Fitting a nanobody to a gamma-glutamylcyclotransferase family protein

A protein surface that mixes charged and oily side chains poses an awkward problem. A binder has to cover the oily groups while giving a partner to any charge it takes out of water. The surface here belongs to a gamma-glutamylcyclotransferase family protein from Solidesulfovibrio, and the binder is a nanobody. All structures and binding changes below are computed predictions, not laboratory measurements.

Target sequence: MVLLYNFFARKRAAESAEGQPGQAGPEATAAGDGSSHVFVYGTLRRGFSNHRFLAGARFVGPGRTVDAHGLYLEAGIPYLAAGEGRYPVIGEVYAVDAAILASLDELEEHPRVYTRRPALIVLGDGRRLTAWVYFANEPQGAPLASGDFADAGGVSSKSGPANSEDNAPD

Starting nanobody: QVQLVESGGALVQPGGSLRLSCAASGFTVSDHIMRWYRQAPGKEREWVAGMRPGRSIKSYEDSVKGRFTISRDDARNTVYLQMNSLKPEDTAVYYCNVFLLQHYWGQGTQVTVSS

In silico complex, binder last:
């Protein structure tokens, strides 16, 4: 990880901070246009119930965590358990402004239920970047066999406000 | 239309109990994070308790842990706050809340704890 991070220091003007191995400071999540990168792995992904919270965000690309973690499922809600070594976690990266990031913190109840921390992500095109990731403080439910929430059949079954996107297909 | 209507607030003596109710319409309570807040006179509104979708995560502000219990009745689309061992410092207007791209609030229900 540290070697790969230094190898990909191509974004040093926007992501120049160095931290502990496998972690970076908050500035490292900057997207270079005044927004931050966020990696989403659950109900915020395209086709899932909370994706509407990313309305107005720029889609950067599909990706996965560089480090291996654990993913748990309770009542259709995924819980990312840091550092369990099971698999890379599959998801999507978005560039979000401060207002969207604050809205995500409210949704995830940061820091009471999930703690938002920087993590290295490898995109589907092979680029690497640091993004905010919501790690569960106390993972709930049954462990998933894979790091891809979509494999658990986590399609939304809720009925929200009339202007909600909660019934959208994948 | 999203609506939250709180009820059950009353005057009680210290050590007493109350159950607050929050009837919701326009959305399904079991699909969203439901929260209780309170606001004492002259103070800012503060978070008290929260309940996430499913039944596994309930969270509480430190001063109410062990005394308050959040729960819900999915058939009635209603959220509850059971308040036991009430203290004078629990005196406040209690608000039900849901976050659906913005915060929605009820009108509040007054709880007064005094001897």
């Amino acid at each position: 990880m540290v070697l790969l991070y230094n190898f990909f220091a191509r974004k040093r003007a926007a992501e120049s901070a160095e931290g502990q191995p496998g972690q970076a400071g908050p500035e490292a999540t900057a997207a270079g246009d005044g927004s931050s990168h966020v990696f989403v792995y659950g109900t915020l992904r395209r086709g899932f119930s909370n994706h509407r919270f990313l309305a107005g965000a720029r889609f950067v690309g599909p990706g996965r965590t560089v480090d291996a973690h654990g993913l748990y499922l309770e009542a259709g809600i995924p819980y990312l358990a840091a550092g369990e070594g099971r698999y890379p976690v599959i998801g999507e990266v978005y560039a979000v402004d401060a207002a969207i990031l604050a809205s995500l913190d409210e949704l995830e109840e940061h820091p009471r239920v999930y703690t938002r921390r920087p993590a290295l992500i490898v995109l589907g095109d092979g680029r690497r970047l640091t993004a905010w990731v919501y790690f569960a403080n106390e993972p709930q439910g049954a462990p998933l066999a894979s790091g891809d929430f979509a494999d658990a059949g986590g399609v939304s079954s809720k009925s929200g406000p009339a202007n909600s996107e909660d019934n959208a297909p994948d | 239309q999203v609506q939250l209507v709180e009820s059950g607030g009353a005057l009680v003596q210290p050590g007493g109990s109350l159950r607050l109710s929050c009837a919701a319409s326009g959305f399904t309570v079991s699909d969203h994070i439901m929260r209780w807040y309170r606001q004492a006179p002259g103070k800012e509104r503060e978070w008290v308790a929260g309940m996430r979708p499913g039944r596994s995560i309930k969270s509480y502000e430190d001063s109410v842990k062990g005394r308050f219990t959040i729960s819900r009745d999915d058939a009635r689309n209603t959220v509850y706050l059971q308040m036991n061992s009430l203290k004078p410092e629990d005196t406040a207007v209690y608000y039900c809340n849901v976050f659906l791209l913005q915060h929605y609030w009820g009108q509040g229900t007054q709880v007064t704890v005094s001897s």

Residues are numbered sequentially along each chain, not by an antibody scheme. Swaps are always in the binder, mostly or wholly within its three binding loops, CDR1 to CDR3. Each design is made from and compared with the best so far, called the template.

The first design changes Thr28 to Ala and Asp31 to Pro in CDR1. The starting nanobody has no reliable docked position, so neither residue has known contacts. The design is predicted to bind more tightly and becomes the template. Pro31 rests against the target's Glu165, while Ala28 makes no lasting contact. Proline may stiffen the loop, and losing Asp31 may ease repulsion from an acidic surface, but the swaps cannot be judged separately.

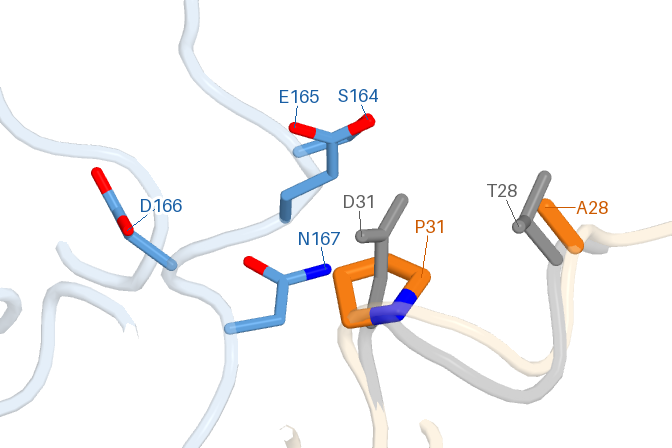
Asp31 to Pro and Thr28 to Ala near target Glu165, with the old binder laid onto the new pose, old side chains gray, new ones orange and target residues blue. The close-ups each come from a single predicted structure, whose polar contacts are dashed; the discussion ignores those that don't recur across predictions.

Next come Ile33 to Leu in CDR1 and Leu101 to Tyr in CDR3. Ile33 lies against the target's Glu109 and Pro169, and Leu101 against its Phe53. Predicted affinity is much lower, and the model cannot place the binder with confidence. Tyrosine may be too bulky, or leucine's different branching may fit poorly.

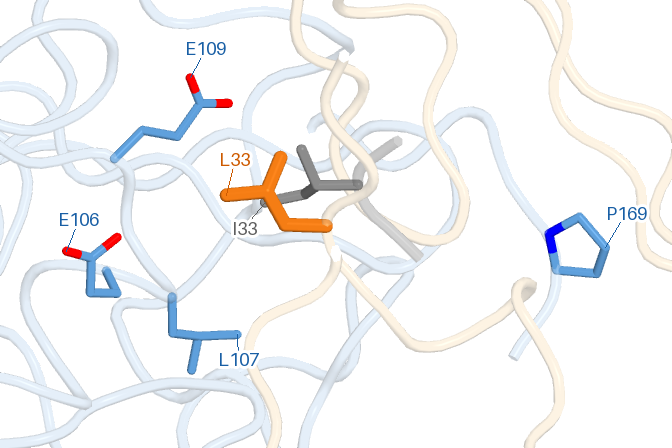
Ile33 to Leu, with target Glu109 and Pro169.

Ser30 to His alters a CDR1 residue without a steady partner, while Phe99 to Leu removes a CDR3 ring lying on the target's Phe53, Ser103 and Glu106. This pair is expected to reduce affinity. Docking becomes uncertain, perhaps because leucine cannot cover that helical surface as a flat ring does.

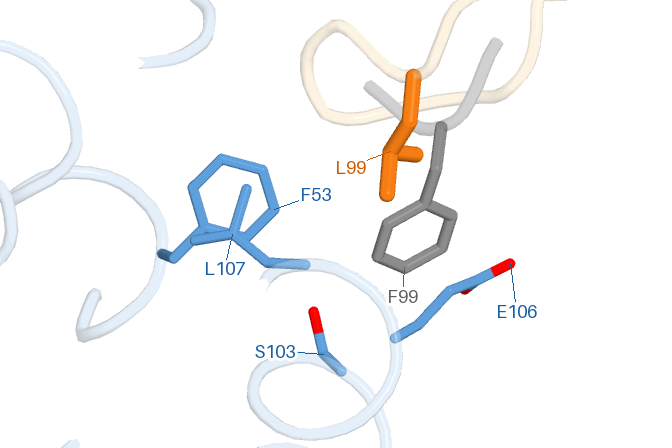
Phe99 to Leu, with target Phe53, Ser103 and Glu106.

In CDR2, Pro53 grazes the target's Ala75 and Ala168, and Ile57 sits on its Tyr79 and Gln140. With Pro53 to Met and Ile57 to Arg, the nanobody is predicted to bind far more weakly. No clear pose remains. The loop loses both a rigid residue and a compact hydrophobic contact, and either could matter.

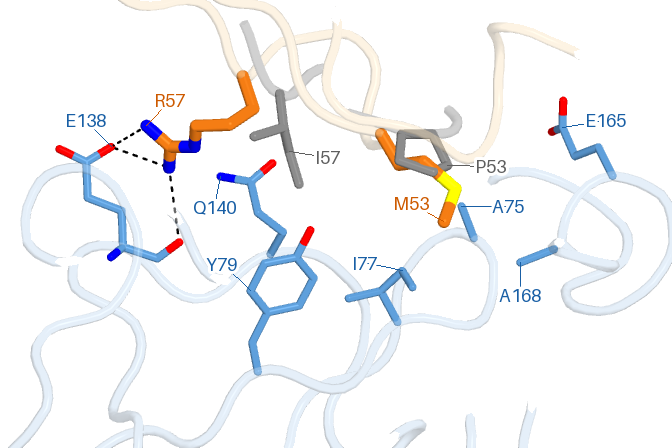
Ile57 to Arg and Pro53 to Met, with target Ala75, Tyr79 and Gln140.

The following design combines His32 to Asn in CDR1 with Leu100 to Met in CDR3. His32 leans on the target's Asn167, and Leu100 has no regular contact. Predicted affinity is higher, and both swaps enter the template. Neither new residue holds steadily to the target, but the binder shifts: Ile57 gains target Val113, and Ile33 leaves target Pro169. The benefit may be indirect, through loop shape.

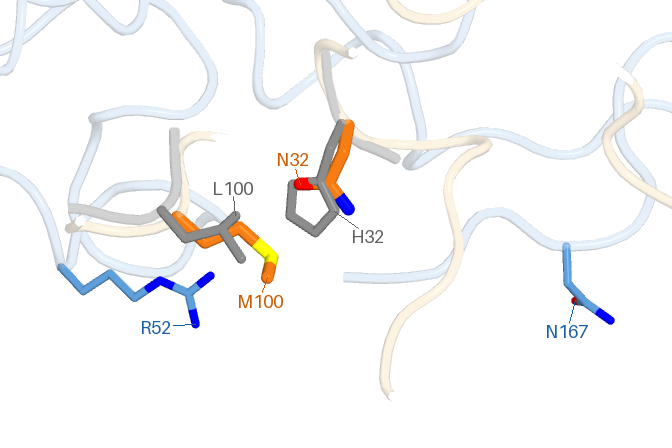
His32 to Asn and Leu100 to Met, with target Arg52 and Asn167.

Ile57, now against the target's Tyr79, Val113 and Gln140, is tested with Ile57 to Met. Alongside it, Phe99 to His replaces the ring on target Phe53, Ser103 and Glu106. The swaps are expected to reduce affinity sharply, and the complex is no longer well defined. Methionine is floppier than isoleucine and histidine more polar than phenylalanine, so both hydrophobic contacts may suffer.

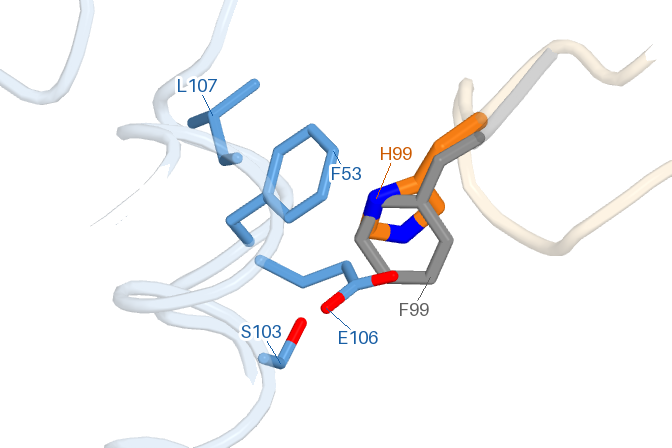
Phe99 to His, laid onto the earlier pose, with target Phe53, Ser103 and Glu106.

Ile57 to Lys changes the same CDR2 contact, and Leu101 to Tyr changes a residue now touching the target's Arg52 and Phe53. The result is predicted to bind much more weakly, with no dependable pose. Both designs carrying Tyr101 fare badly, though a charge beside the target's Tyr79 and Val113 could also explain this one.

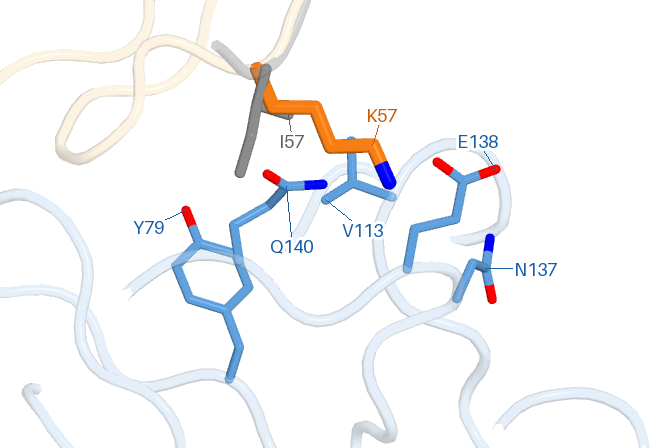
Ile57 to Lys, laid onto the earlier pose, with target Tyr79, Val113 and Gln140.

Phe99 to Trp and Leu101 to Gly alter both residues that meet the target's Phe53. Predicted affinity is far lower, and the binder finds no settled position. Glycine removes the leucine's packing and loosens the backbone, which a larger ring nearby apparently cannot offset.

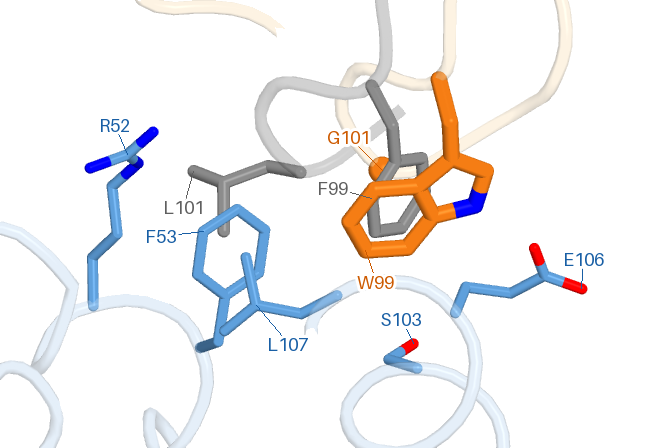
Phe99 to Trp and Leu101 to Gly, with target Arg52, Phe53 and Glu106.

Ile33 now lies on the target's Leu107 and Glu109, while His103 in CDR3 hydrogen-bonds to its Glu106. Ile33 to Pro with His103 to Asn is expected to reduce affinity. Asn103 keeps the hydrogen bond, but Pro33 only brushes its two partners. The binder shifts so that its Arg35 gains a salt bridge to target Glu109, while its Arg52 and Ile57 stop packing on target Glu109 and Val113, respectively. Proline may give up packing without offering a polar group in return.

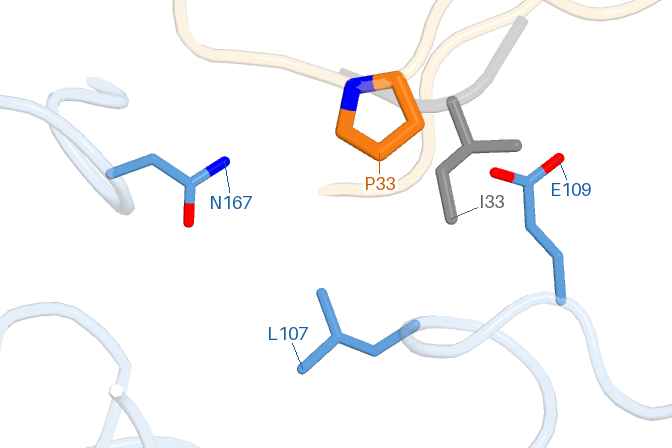
Ile33 to Pro, with target Leu107 and Glu109.

The next swaps are Arg52 to Met and Pro53 to Asn in CDR2. The binder's Arg52 forms a salt bridge with the target's Glu109, hydrogen-bonds to its Tyr79 and Leu107 backbone, and packs against its Glu109, Val113 and Tyr114. Pro53 skims target Ala75 and Ile77. The design is predicted to bind far more weakly and cannot be docked reliably. Methionine keeps much of arginine's length but cannot supply its charge or donate hydrogen bonds, a likely cause.

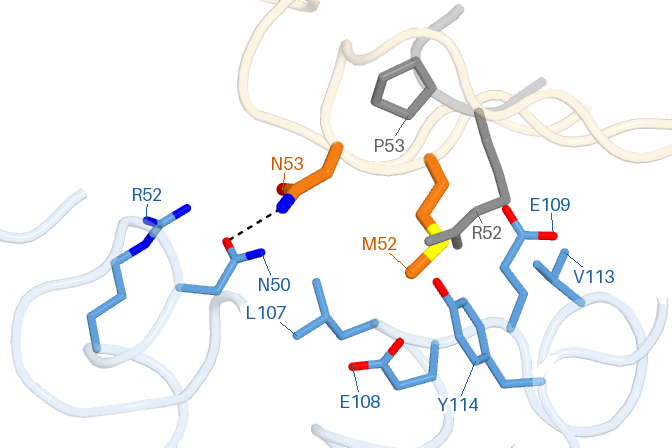
Arg52 to Met and Pro53 to Asn, with target Leu107, Glu109, Val113 and Tyr114.

Pro53 to Tyr and Ser59 to Asp change two light CDR2 contacts, the first with target Ala75 and Ile77, the second with target Glu109 and Arg112. Predicted affinity is again much lower, and placement is uncertain. Tyrosine may crowd the loop, and aspartate may be repelled by the target's Glu109.

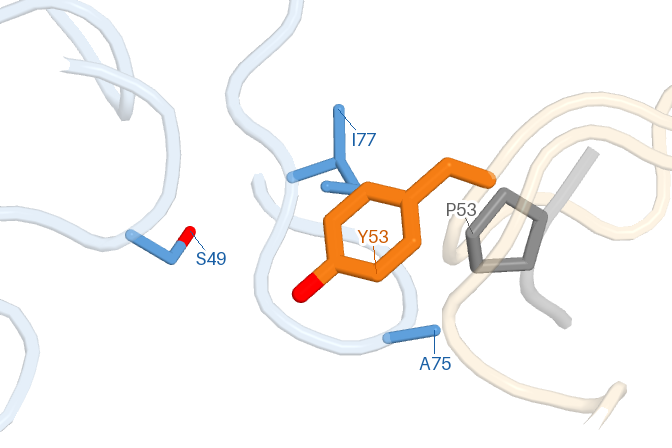
Pro53 to Tyr, laid onto the earlier pose, with target Ala75 and Ile77.

Arg35 to Tyr replaces a CDR1 residue that bonds to both the charge and the backbone of the target's Glu106, despite the like charge of target Arg112 nearby. Pro53 to Ala trims the residue beside target Ala75 and Ile77. Together they are expected to reduce affinity greatly, leaving no convincing pose. The lost salt bridge is a plausible cause, although every design lacking Pro53 also fares badly.

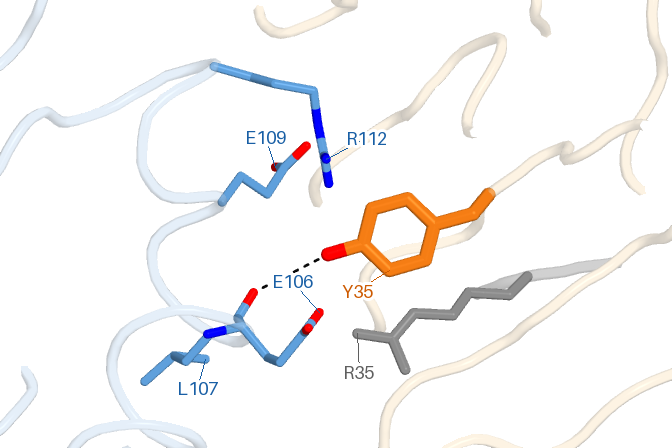
Arg35 to Tyr, with target Glu106, Glu109 and Arg112.

Ile33 to Arg places a charge at the contact with target Leu107 and Glu109, and Arg52 to Pro removes the binder's salt bridge to that glutamate and its neighboring hydrogen bonds. Binding is predicted to be far weaker, without a clear docking arrangement. An arginine moved to another loop probably cannot rebuild that network, and proline may distort CDR2.

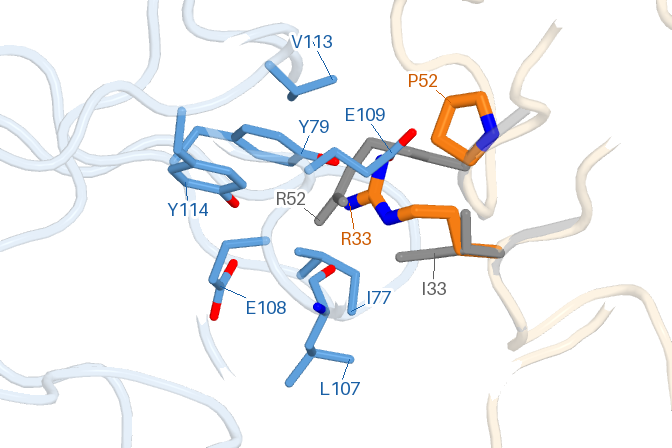
Arg52 to Pro and Ile33 to Arg, laid onto the earlier pose, with target Tyr79, Leu107 and Glu109.

In CDR1, Val29 to Ile changes a residue with no steady contact, and Ile33 to Ser shrinks the one on target Leu107 and Glu109. This design is predicted to bind much more tightly and becomes the template. Ser33 hydrogen-bonds to target Glu109, while Ile29 stays off the interface. As the pose shifts, the binder's Arg35 gains a salt bridge to the same glutamate. The Pro33 design has that bridge and loses the same packing at binder Arg52 and Ile57, so the small hydroxyl may be what distinguishes this one, though Ile29 could contribute.

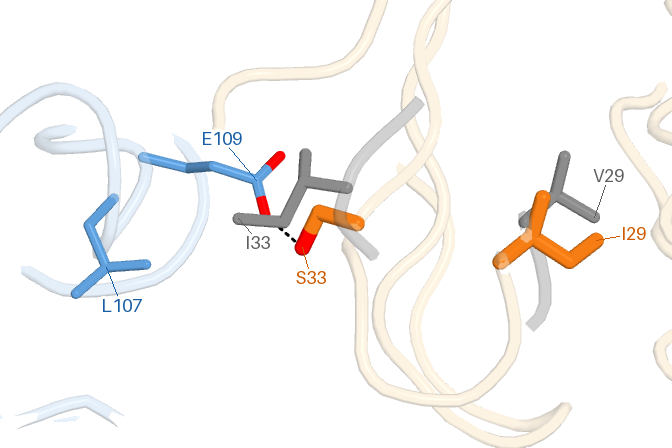
Ile33 to Ser and Val29 to Ile, with target Leu107 and Glu109.

Ser33 to Lys replaces that hydrogen-bonding residue, and Arg55 to Gln alters a CDR2 residue that just reaches the target's Glu74. Predicted affinity is far lower, and the pose becomes unreliable. Although lysine complements glutamate in charge, it may be too long for a spot already served by two binder arginines.

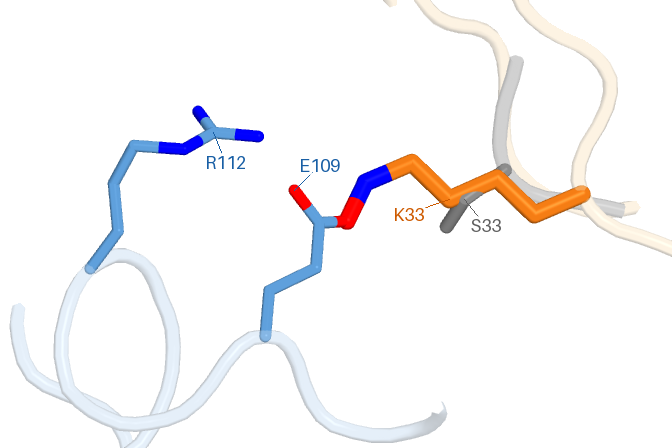
Ser33 to Lys, with target Glu109 and Arg112.

Arg55 to Ser shortens the residue near target Glu74, while Phe99 to Trp enlarges the ring on target Phe53, Ser103, Glu106 and Leu107. The design is predicted to bind more weakly. Ser55 still grazes its partner, and Trp99 keeps all four neighbors while adding a hydrogen bond to the target's Ser103 backbone. The contacts do not explain the decline.

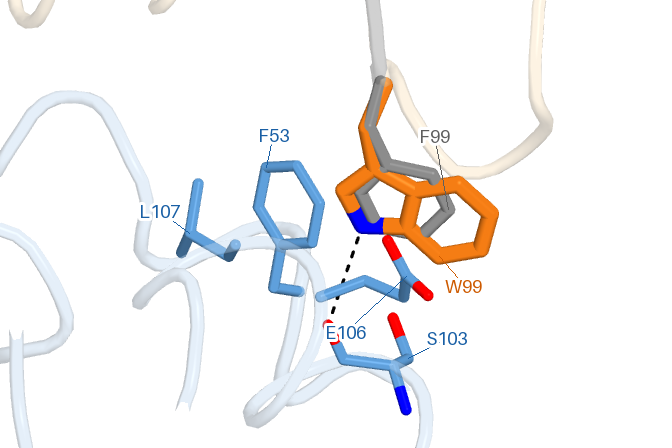
Phe99 to Trp, with target Phe53, Ser103, Glu106 and Leu107.

Arg55 to Ala and His103 to Asn change the light contact with target Glu74 and the hydrogen bond to target Glu106. They are expected to reduce affinity. Ala55 loses contact and Asn103 loses the bond, although the binder's Ser56 now packs on target Glu74. Weaker attraction to the two glutamates may be responsible.

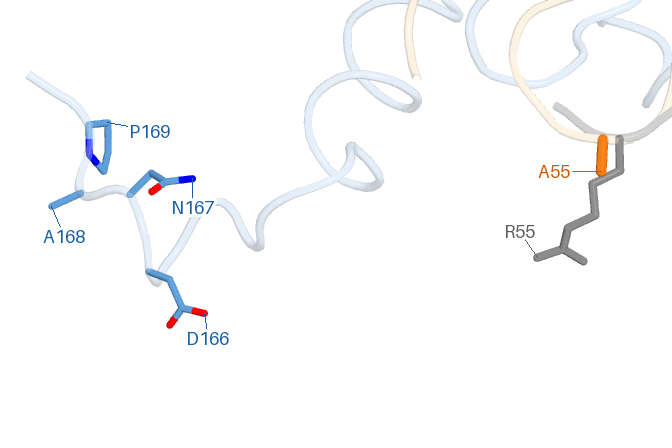
Arg55 to Ala, with target Asp166, Asn167, Ala168 and Pro169.

Gly54 to Ala adds a methyl group where CDR2 skims target Glu74 and Ala75, and Phe99 to Trp again changes the ring on the helical patch. Predicted affinity is much lower. Ala54 only brushes target Ala75, and Trp99 makes the same contacts as in the Ser55 design. The binder shifts, breaking hydrogen bonds from its Arg52 to target Tyr79 and its Ser56 to target Glu74, and its Leu101 leaves the target's Arg52. The loop may need glycine's backbone freedom, though the partner swaps differ and prevent a clean comparison.

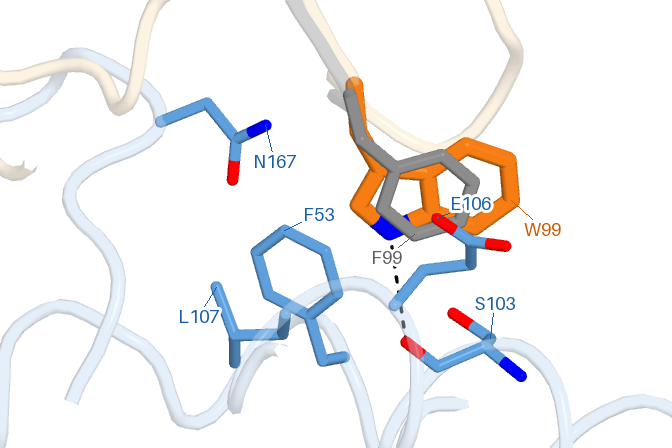
Phe99 to Trp, with target Phe53, Ser103, Glu106 and Leu107.

The best design overall carries Ala28, Ile29, Pro31, Asn32, Ser33 and Met100. It has a confidently modeled interface and is predicted to bind far more tightly than the starting nanobody.

Final nanobody: QVQLVESGGALVQPGGSLRLSCAASGFAISPNSMRWYRQAPGKEREWVAGMRPGRSIKSYEDSVKGRFTISRDDARNTVYLQMNSLKPEDTAVYYCNVFMLQHYWGQGTQVTVSS

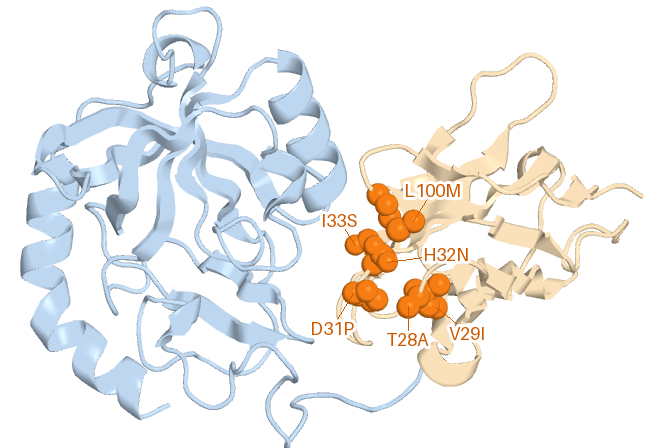
The final complex, with the target pale blue, the binder pale orange and side chains that differ from the start as orange spheres.

The predictions favor a binder that surrounds the target's Glu106 and Glu109 with well-placed polar partners: arginines at binder positions 35 and 52, a small hydroxyl at 33 and histidine at 103. Around them, the binder's Phe99 and Leu101 cover target Phe53, its Ile57 meets target Tyr79 and Gln140, and its framework Trp47 rests on target Arg112. In CDR2, the predictions favor keeping Pro53, Gly54 and Arg55, with Ser56 bonded to target Glu74. They disfavor long charged side chains at 33 or 57, the tested replacements at 99 and 101, and loss of either central arginine. Because every swap comes with a partner, these preferences remain inferences from pairs.